Shaping a helical minibinder against a Bacillaceae dehydratase

The site on this Bacillaceae dehydratase poses a problem of mixed chemistry. Its loops present histidine, proline and phenylalanine rings close to charged side chains, and the neighboring strands are similarly varied. A binder must cover the nonpolar surfaces without depriving the polar groups of partners.

Target sequence: MGVDRYWDDYNVGEIFTTTGRTVTDSDIRMFFGATDASHPAHVDAEYCKQHPFGKIVVPGALTIGIVDGFVLRDVVSQRLKIAHYGYDKIRFLRPVCPGDTIFLEVKVLDKKERNEEFGVVTFEYKVKNQKNESVAIIHDLQMIEKRQVKEK

Starting binder, 65 residues: GLSLSEQFNIFFKKYGDLKEELALLESAGDDSEESQERMASIRRQMAELERKHPKLYIYYLQLFI

Backbone model:
Amino acid sequence: MGVDRYWDDYNVGEIFTTTGRTVTDSDIRMFFGATDASHPAHVDAEYCKQHPFGKIVVPGALTIGIVDGFVLRDVVSQRLKIAHYGYDKIRFLRPVCPGDTIFLEVKVLDKKERNEEFGVVTFEYKVKNQKNESVAIIHDLQMIEKRQVKEK
Amino acid sequence: GLSLSEQFNIFFKKYGDLKEELALLESAGDDSEESQERMASIRRQMAELERKHPKLYIYYLQLFI
């Protein structure tokens, strides 16, 4: 359920936020199980002590996957025809650690009509932690069904 | 002096803040001379930090494996 917005319903410049989600060691283990992404920085606390940051870090790709979870629940419709067109920018700024809570500040950067049935919305996500620090910036392009004039 | 951890935290905050500002300016699409000069200044500051502190820069990059 959640969001039920056609391409037409997004306004360039609008800003909204999602709810938070705490990232856990279990998330890293499930991501590792699905992807074989087993770098010791994600799972080995003694390895991490050799680094001046000193803590386990969440894989950047896992953070992107969690962001897509917010997108599917809070940014785009699960009822309408939607396709993930691509990413134009992904920038990691600060690490995410197990126990951190992240959420999105979403901005509609741009809309481009594609044809009579679909348009592309470019979203900017500031991925923020519980300290309100930006941990990543993402430009996500979603191809979204347009409203047919007679539908509401 | 400063411990490695303290040196890293200073680098990490400064470089991360510059990287964030650059990304936001790039996405804003402001073609003004002022915006372009700020982006050029940020790029120069980031490049200088990378050159002056190559090991701290590698540590920073390693956070995003």
């Amino acid at each position: 359920m959640g969001v039920d917005r056609y391409w037409d319903d997004y306004n360039v410049g609008e800003i909204f936020t999602t709810t938070g989600r705490t990232v856990t060691d279990s998330d890293i283990r499930m991501f590792f199980g699905a992807t074989d992404a087993s770098h010791p920085a994600h799972v080995d606390a003694e390895y991490c002590k050799q680094h001046p940051f000193g803590k386990i870090v969440v894989p950047g790709a896992l953070t992107i996957g969690i962001v897509d979870g917010f997108v599917l629940r809070d940014v785009v419709s699960q009822r309408l025809k939607i396709a993930h067109y691509g990413y134009d920018k992904i920038r990691f700024l600060r690490p995410v650690c197990p126990g951190d809570t992240i959420f999105l500040e979403v901005k509609v950067l741009d809309k481009k009509e594609r044809n009579e049935e679909f348009g592309v919305v470019t979203f900017e996500y500031k991925v923020k932690n519980q300290k309100n620090e930006s941990v990543a910036i993402i430009h996500d392009l979603q191809m979204i069904e347009k409203r047919q004039v007679k539908e509401k | 002096g400063l411990s490695l951890s303290e040196q890293f935290n200073i680098f990490f905050k400064k470089y991360g803040d510059l990287k964030e500002e650059l990304a936001l300016l790039e996405s804003a699409g402001d073609d003004s001379e002022e915006s372009q000069e700020r982006m050029a200044s940020i790029r120069r500051q980031m490049a200088e930090l990378e050159r002056k502190h190559p090991k701290l820069y590698i540590y920073y990059l390693q956070l995003f494996i």

All structures and binding effects described here are computed predictions, and none has been measured.

The binder meets the target through helix 1, helix 3 and its terminal residue. Helix 1 runs from the target's His51–Phe53 loop, past Phe92–Pro95, to the strands bearing Lys89 and Ile137. Helix 3 touches the same two segments, and the terminus reaches target His39 and His42. Each design mutates the baseline, meaning the best binder so far, which is initially the starting sequence.

1. Under L63W and F64I, the interface is predicted to become much weaker. In helix 3, binder Leu63 lies against target His51, Phe53 and Pro95, while Phe64 covers target Phe92 through Pro95. The mutant has no reliable bound position, so its contacts cannot be read. Tryptophan may crowd the first site and isoleucine may fit the second poorly, but their effects cannot be separated. The baseline stays.

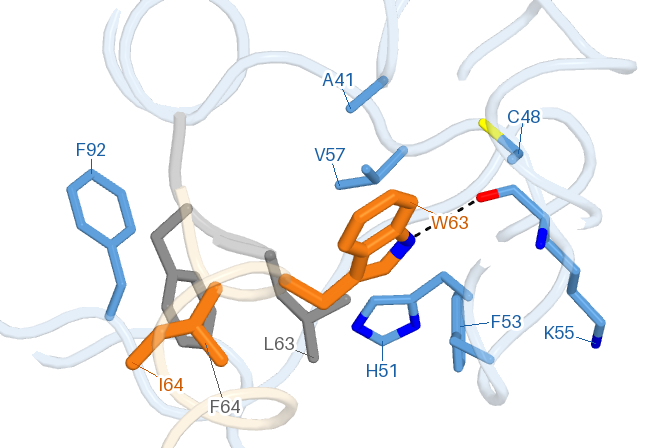
L63W and F64I near target His51, Phe53 and Phe92, with old side chains in gray, new ones in orange and target residues in blue. In every panel, a dashed line is a polar contact in that particular model; only those that persist from model to model count as bonds in the text.

2. Following F8R and Y60F, the complex shows impaired predicted binding, and both mutations are dropped. Binder Phe8, in helix 1, rests on target His51, Pro52 and Phe53, and Tyr60, in helix 3, hydrogen-bonds to the backbone of target Leu93. Arginine brings charge to a cluster of rings, and phenylalanine lacks tyrosine's hydroxyl. Either could be costly, but the modelled placement is too uncertain to say.

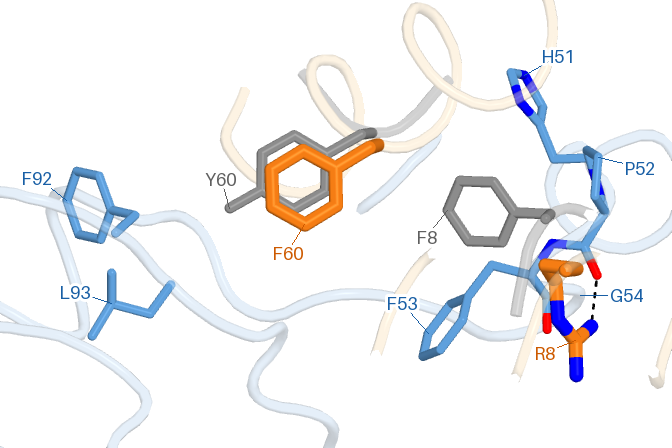
F8R and Y60F beside target His51, Pro52, Phe53 and Leu93.

3. Relative to the baseline, F64L leaves the predicted association about the same. Leucine keeps contact with target Phe92 and Arg94 but gives up Leu93 and Pro95, and binder Ile65 loses its backbone hydrogen bond to target His42. An aromatic ring therefore appears dispensable here, although with no gain, Phe64 stays.

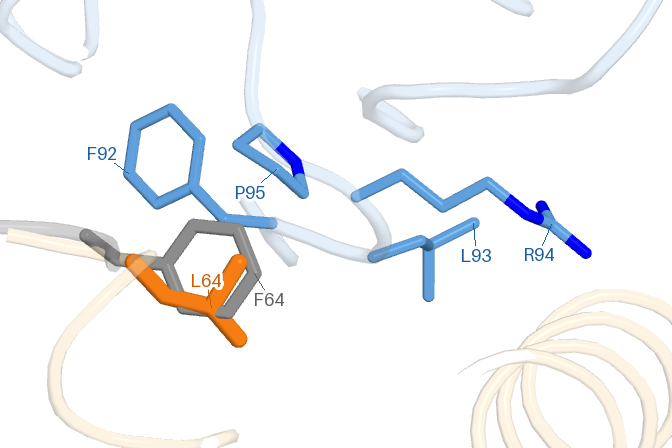
F64L beside target Phe92, Leu93, Arg94 and Pro95.

4. Think of A23V with I65Q as a predicted upgrade to binding. In helix 1, binder Ala23 offers a backbone hydrogen bond to target Lys89; the larger valine instead packs against target Arg91 and Ile137. At the terminus, glutamine adds a hydrogen bond to target His39, keeping the packing there and the backbone bond to His42, but not the packing on His42. This design alone cannot divide the credit. Both mutations enter the baseline.

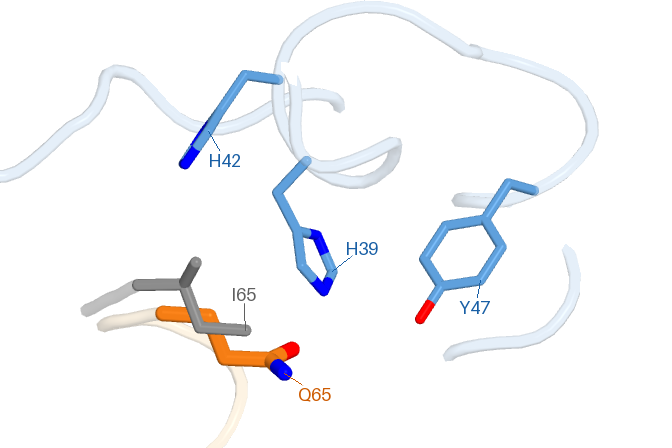
I65Q near target His39, His42 and Tyr47.

5. If F12M is introduced, binding is expected to improve. In the baseline, binder Phe12 of helix 1 touches only target Pro95. Methionine reaches both Pro95 and Phe53, although binder Phe64 loses its own contact with Pro95. The flexible, nonpolar chain plausibly fits better between these two target loops. Met12 is carried forward.

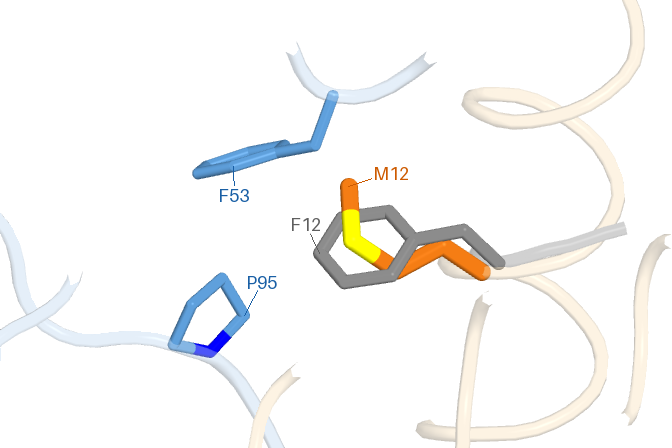
F12M beside target Phe53 and Pro95.

6. Under V23A and F64I, the modelled interface becomes much weaker. Alanine recovers the backbone bond to target Lys89 but surrenders the packing on Arg91 and Ile137. Ile64 loses target Leu93, and binder Gln65 loses its backbone bond to His42. New contacts from binder Ser27 to target Lys89 and from Tyr60 to Leu93 do not compensate. F64I now features in two large losses, so its branching next to the helix backbone is suspect, though it is never tested alone. Neither mutation is kept.

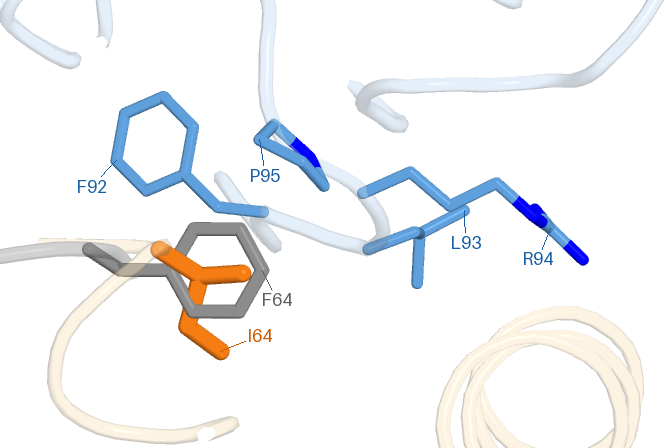
F64I alongside target Phe92, Leu93, Arg94 and Pro95.

7. Following Y59H and L63I, computed binding is impaired. In helix 3, histidine preserves binder Tyr59's packing on target His51 and Pro52 and its backbone bond to His51. Ile63, however, holds only Pro95, losing His51 and Phe53, and binder Gln62 also leaves His51. Thinner coverage of this loop may explain the loss, with either mutation contributing. The baseline stands.

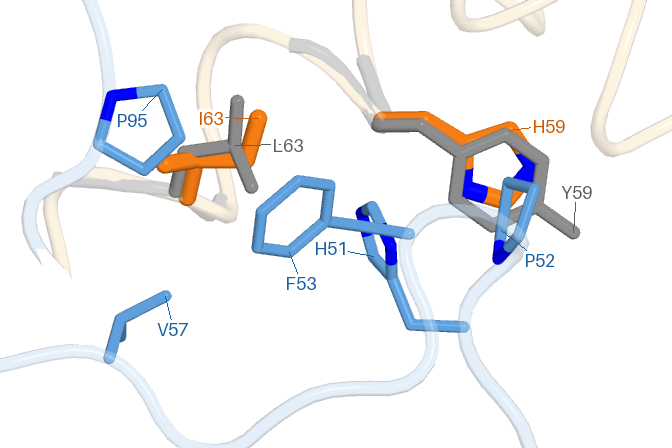
L63I and Y59H near target His51, Pro52, Phe53 and Pro95.

8. Relative to the baseline, M12E with Y60M weakens the predicted association. Glutamate abandons the packing on target Phe53 and Pro95 and only grazes Leu93 through Pro95, forming no salt bridge with Arg94. Met60 loses tyrosine's hydrogen bond to target Leu93 and finds no lasting partner. Binder Phe64 regains Pro95, but two interactions of different kinds have gone together, and the pair is discarded.

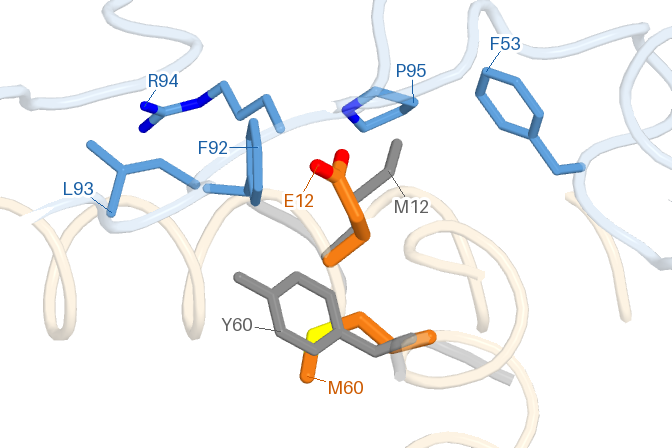
M12E and Y60M near target Phe53, Leu93, Arg94 and Pro95.

9. Think of Y59V as a downgrade to predicted binding. Valine still touches target His51 and Pro52 and keeps the backbone bond, while binder Gln62 loses His51. A small, branched side chain probably covers these rings less fully than tyrosine does, even with the same partners. Tyr59 remains.

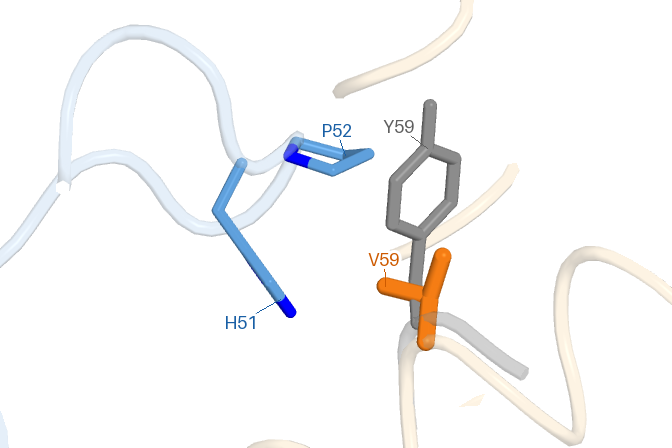
Y59V beside target His51 and Pro52.

10. If G16A is introduced, the model predicts better binding. Binder Gly16, in helix 1, merely brushes target Leu93 and Arg94, whereas alanine's methyl group packs against Arg94. It likely fills a small gap, and alanine also favors a helix more than glycine does. Ala16 joins the baseline.

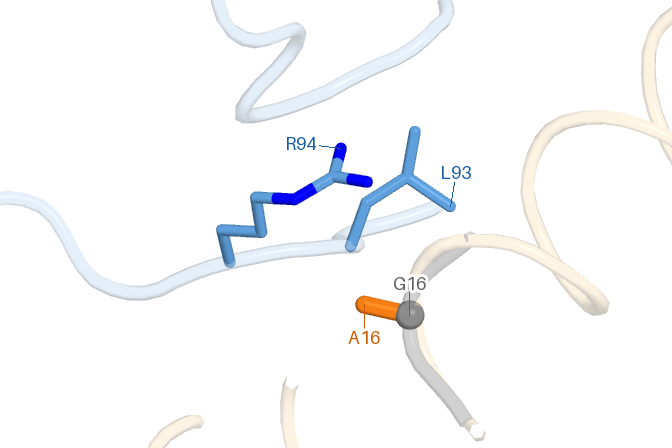
G16A next to target Leu93 and Arg94.

11. Under N9Q, the interface is predicted to be neither stronger nor weaker. Both amides at this helix 1 position only skim target Phe53, so the extra methylene creates no substantial contact. Asn9 is retained.

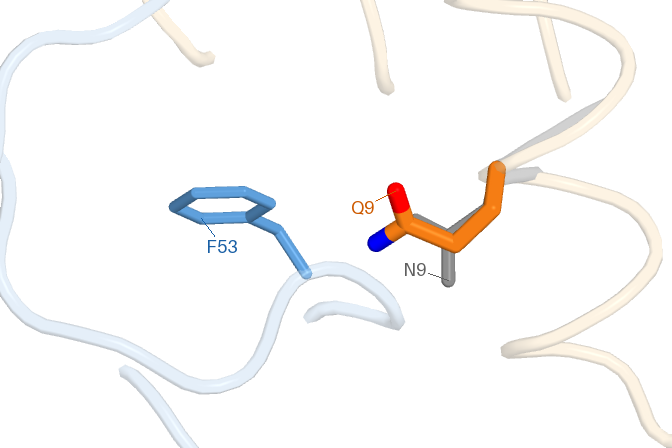
N9Q near target Phe53.

12. Following Q7R, the complex shows essentially unchanged predicted binding. Neither side chain at this helix 1 position makes a persistent contact with the target, leaving the added charge without a partner there. Gln7 stays.

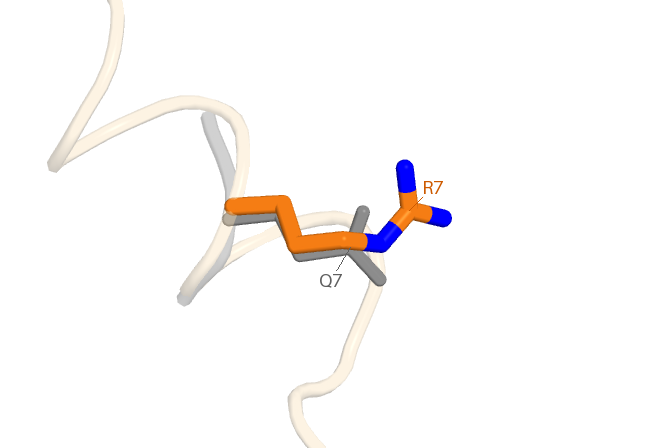
Q7R, with no target residue close enough to be drawn.

13. Relative to the baseline, M12W makes little difference to the computed association. Tryptophan keeps target Phe53 and Pro95 and adds Arg94. Binder Tyr60 gains packing on target Leu93, and Gln65 gains a bond between its backbone and that of target Gly60, but binder Leu63 loses His51. Since so large a ring is tolerated, methionine's advantage over phenylalanine is unlikely to come simply from smaller size. Met12 remains.

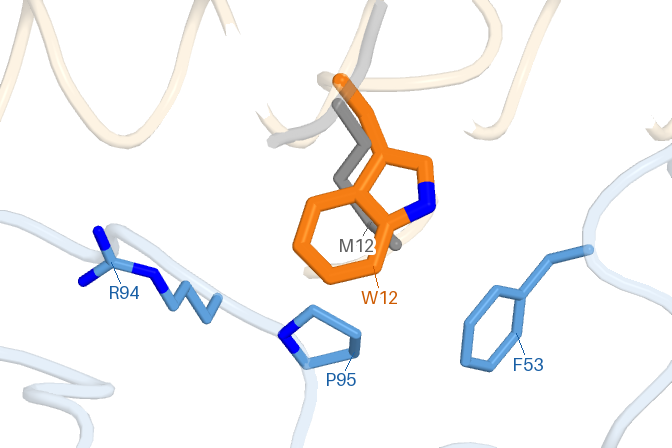
M12W beside target Phe53, Arg94 and Pro95.

14. Think of Q65I as a neutral mutation for predicted binding. Restoring the original isoleucine removes the hydrogen bond to target His39 but preserves the packing there and the backbone bond to His42. The amide thus seems to add little, which points to Val23 as the likelier source of the gain in design 4. The baseline keeps Gln65.

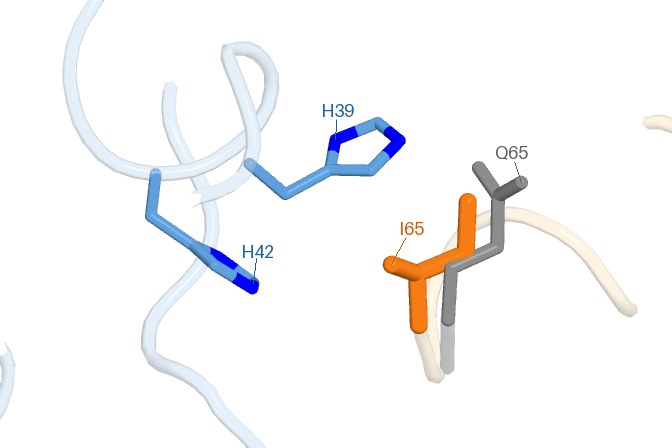
Q65I beside target His39 and His42.

15. If Y59K and F64M are introduced, binding is expected to weaken. Lysine retains tyrosine's contacts with target His51 and Pro52, and methionine adds target Pro95 to phenylalanine's partners, while binder Gln65 loses its backbone bond to His42. Design 9 makes removal of the tyrosine ring a plausible cause, but methionine cannot be cleared. Both are set aside.

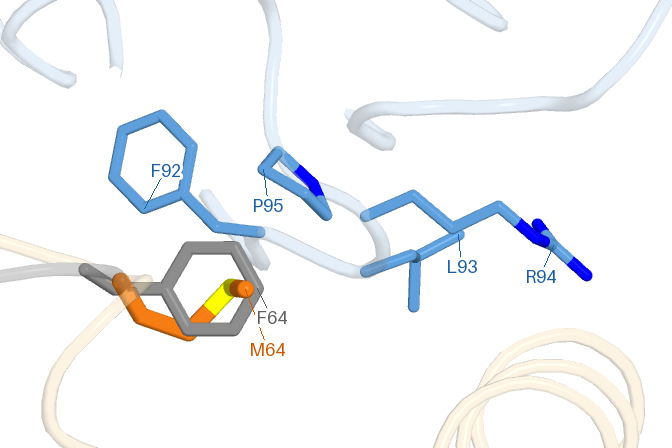
F64M against target Phe92, Leu93, Arg94 and Pro95.

16. Under A16L and S27E, the predicted interface becomes far weaker. Leu16 still packs on target Arg94. Further along helix 1, Glu27 keeps serine's hydrogen bond to target His139, adds packing on the strands and forms a salt bridge with Lys89, but it also approaches the like charge of target Glu124. Elsewhere, binder Phe64 gains target Pro95, while Met12 loses it, and the hydrogen bonds from binder Glu20 to target Ser134 and from Tyr60 to Leu93 disappear. Crowding by leucine, charge repulsion or both may be displacing the binder. The baseline is unchanged.

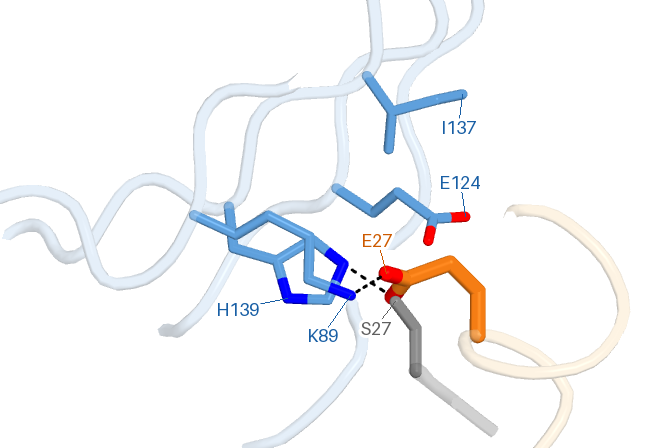
S27E among target Lys89, Glu124, Ile137 and His139.

17. Following E20Q and Y59L, the complex shows impaired binding in the model. Binder Glu20, in helix 1, forms a salt bridge with target Arg94. Neutral glutamine reduces this to a hydrogen bond, while keeping the contacts with Leu93 and Ser134. Leu59 retains tyrosine's partners but lacks its ring. Either change could account for the loss, and neither is adopted.

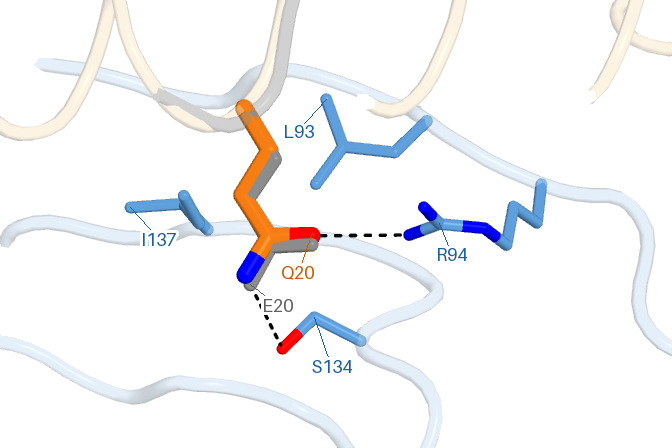
E20Q near target Leu93, Arg94 and Ser134.

18. Relative to the baseline, Y59T weakens the predicted association. Threonine keeps the packing on target His51 and Pro52 and the backbone bond, so the contacts alone do not explain the result. Every design replacing Tyr59 fares worse, including two single mutants, which suggests that its broad ring matters for coverage or for supporting helix 3. Tyrosine stays.

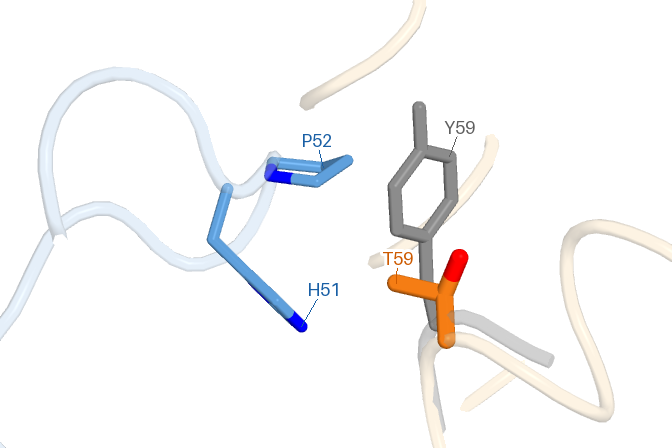
Y59T next to target His51 and Pro52.

19. Think of S5V with M12W as neutral for predicted binding. Early in helix 1, valine exchanges serine's hydrogen bond to the backbone of target Pro52 for packing on that residue. Trp12 touches target Arg94 and Pro95 but not Phe53, and binder Leu63 again loses His51. As M12W alone is also neutral, position 5 appears to accept either kind of contact. The baseline is retained.

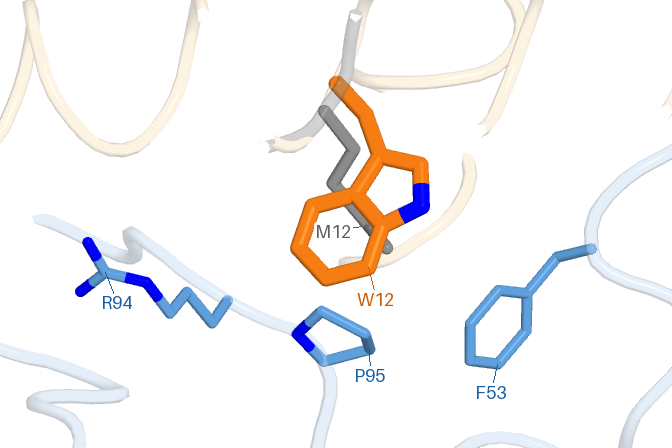
M12W near target Phe53, Arg94 and Pro95.

The best binder overall is design 10, which carries F12M, G16A, A23V and I65Q. It is predicted to bind far better than the starting sequence, and its interface is modelled with confidence.

Final binder: GLSLSEQFNIFMKKYADLKEELVLLESAGDDSEESQERMASIRRQMAELERKHPKLYIYYLQLFQ

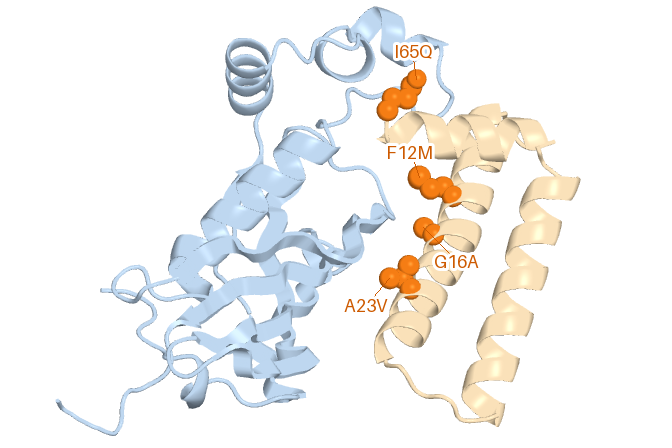
The whole final complex, with the target in pale blue, the binder in pale orange and side chains that differ from the start as orange spheres.

For this target, the predictions favor close nonpolar packing, bordered by polar contacts. At the target's His51–Phe53 loop, they support tyrosine at binder position 59, together with Phe8 and Leu63, although those two are changed only in pairs. Near target Pro95, position 12 does best with methionine or tryptophan, and position 64 accepts phenylalanine or leucine. Alanine at 16 suits target Arg94, and valine at 23 suits Arg91 and Ile137. The modelled polar network links binder Asp17 and Glu20 to target Arg94, Tyr60 to the Leu93 backbone and Ser27 to His139. Positions 5, 7, 9 and 65 appear tolerant of the changes tried.

The predictions most clearly disfavor replacing Tyr59. On the less certain evidence of paired mutations, they also argue against charge at 8 or 12, bulk at 16, tryptophan or isoleucine at 63, isoleucine at 64, loss of the Tyr60 hydroxyl or the Glu20 charge, and an acidic residue at 27 beside target Glu124.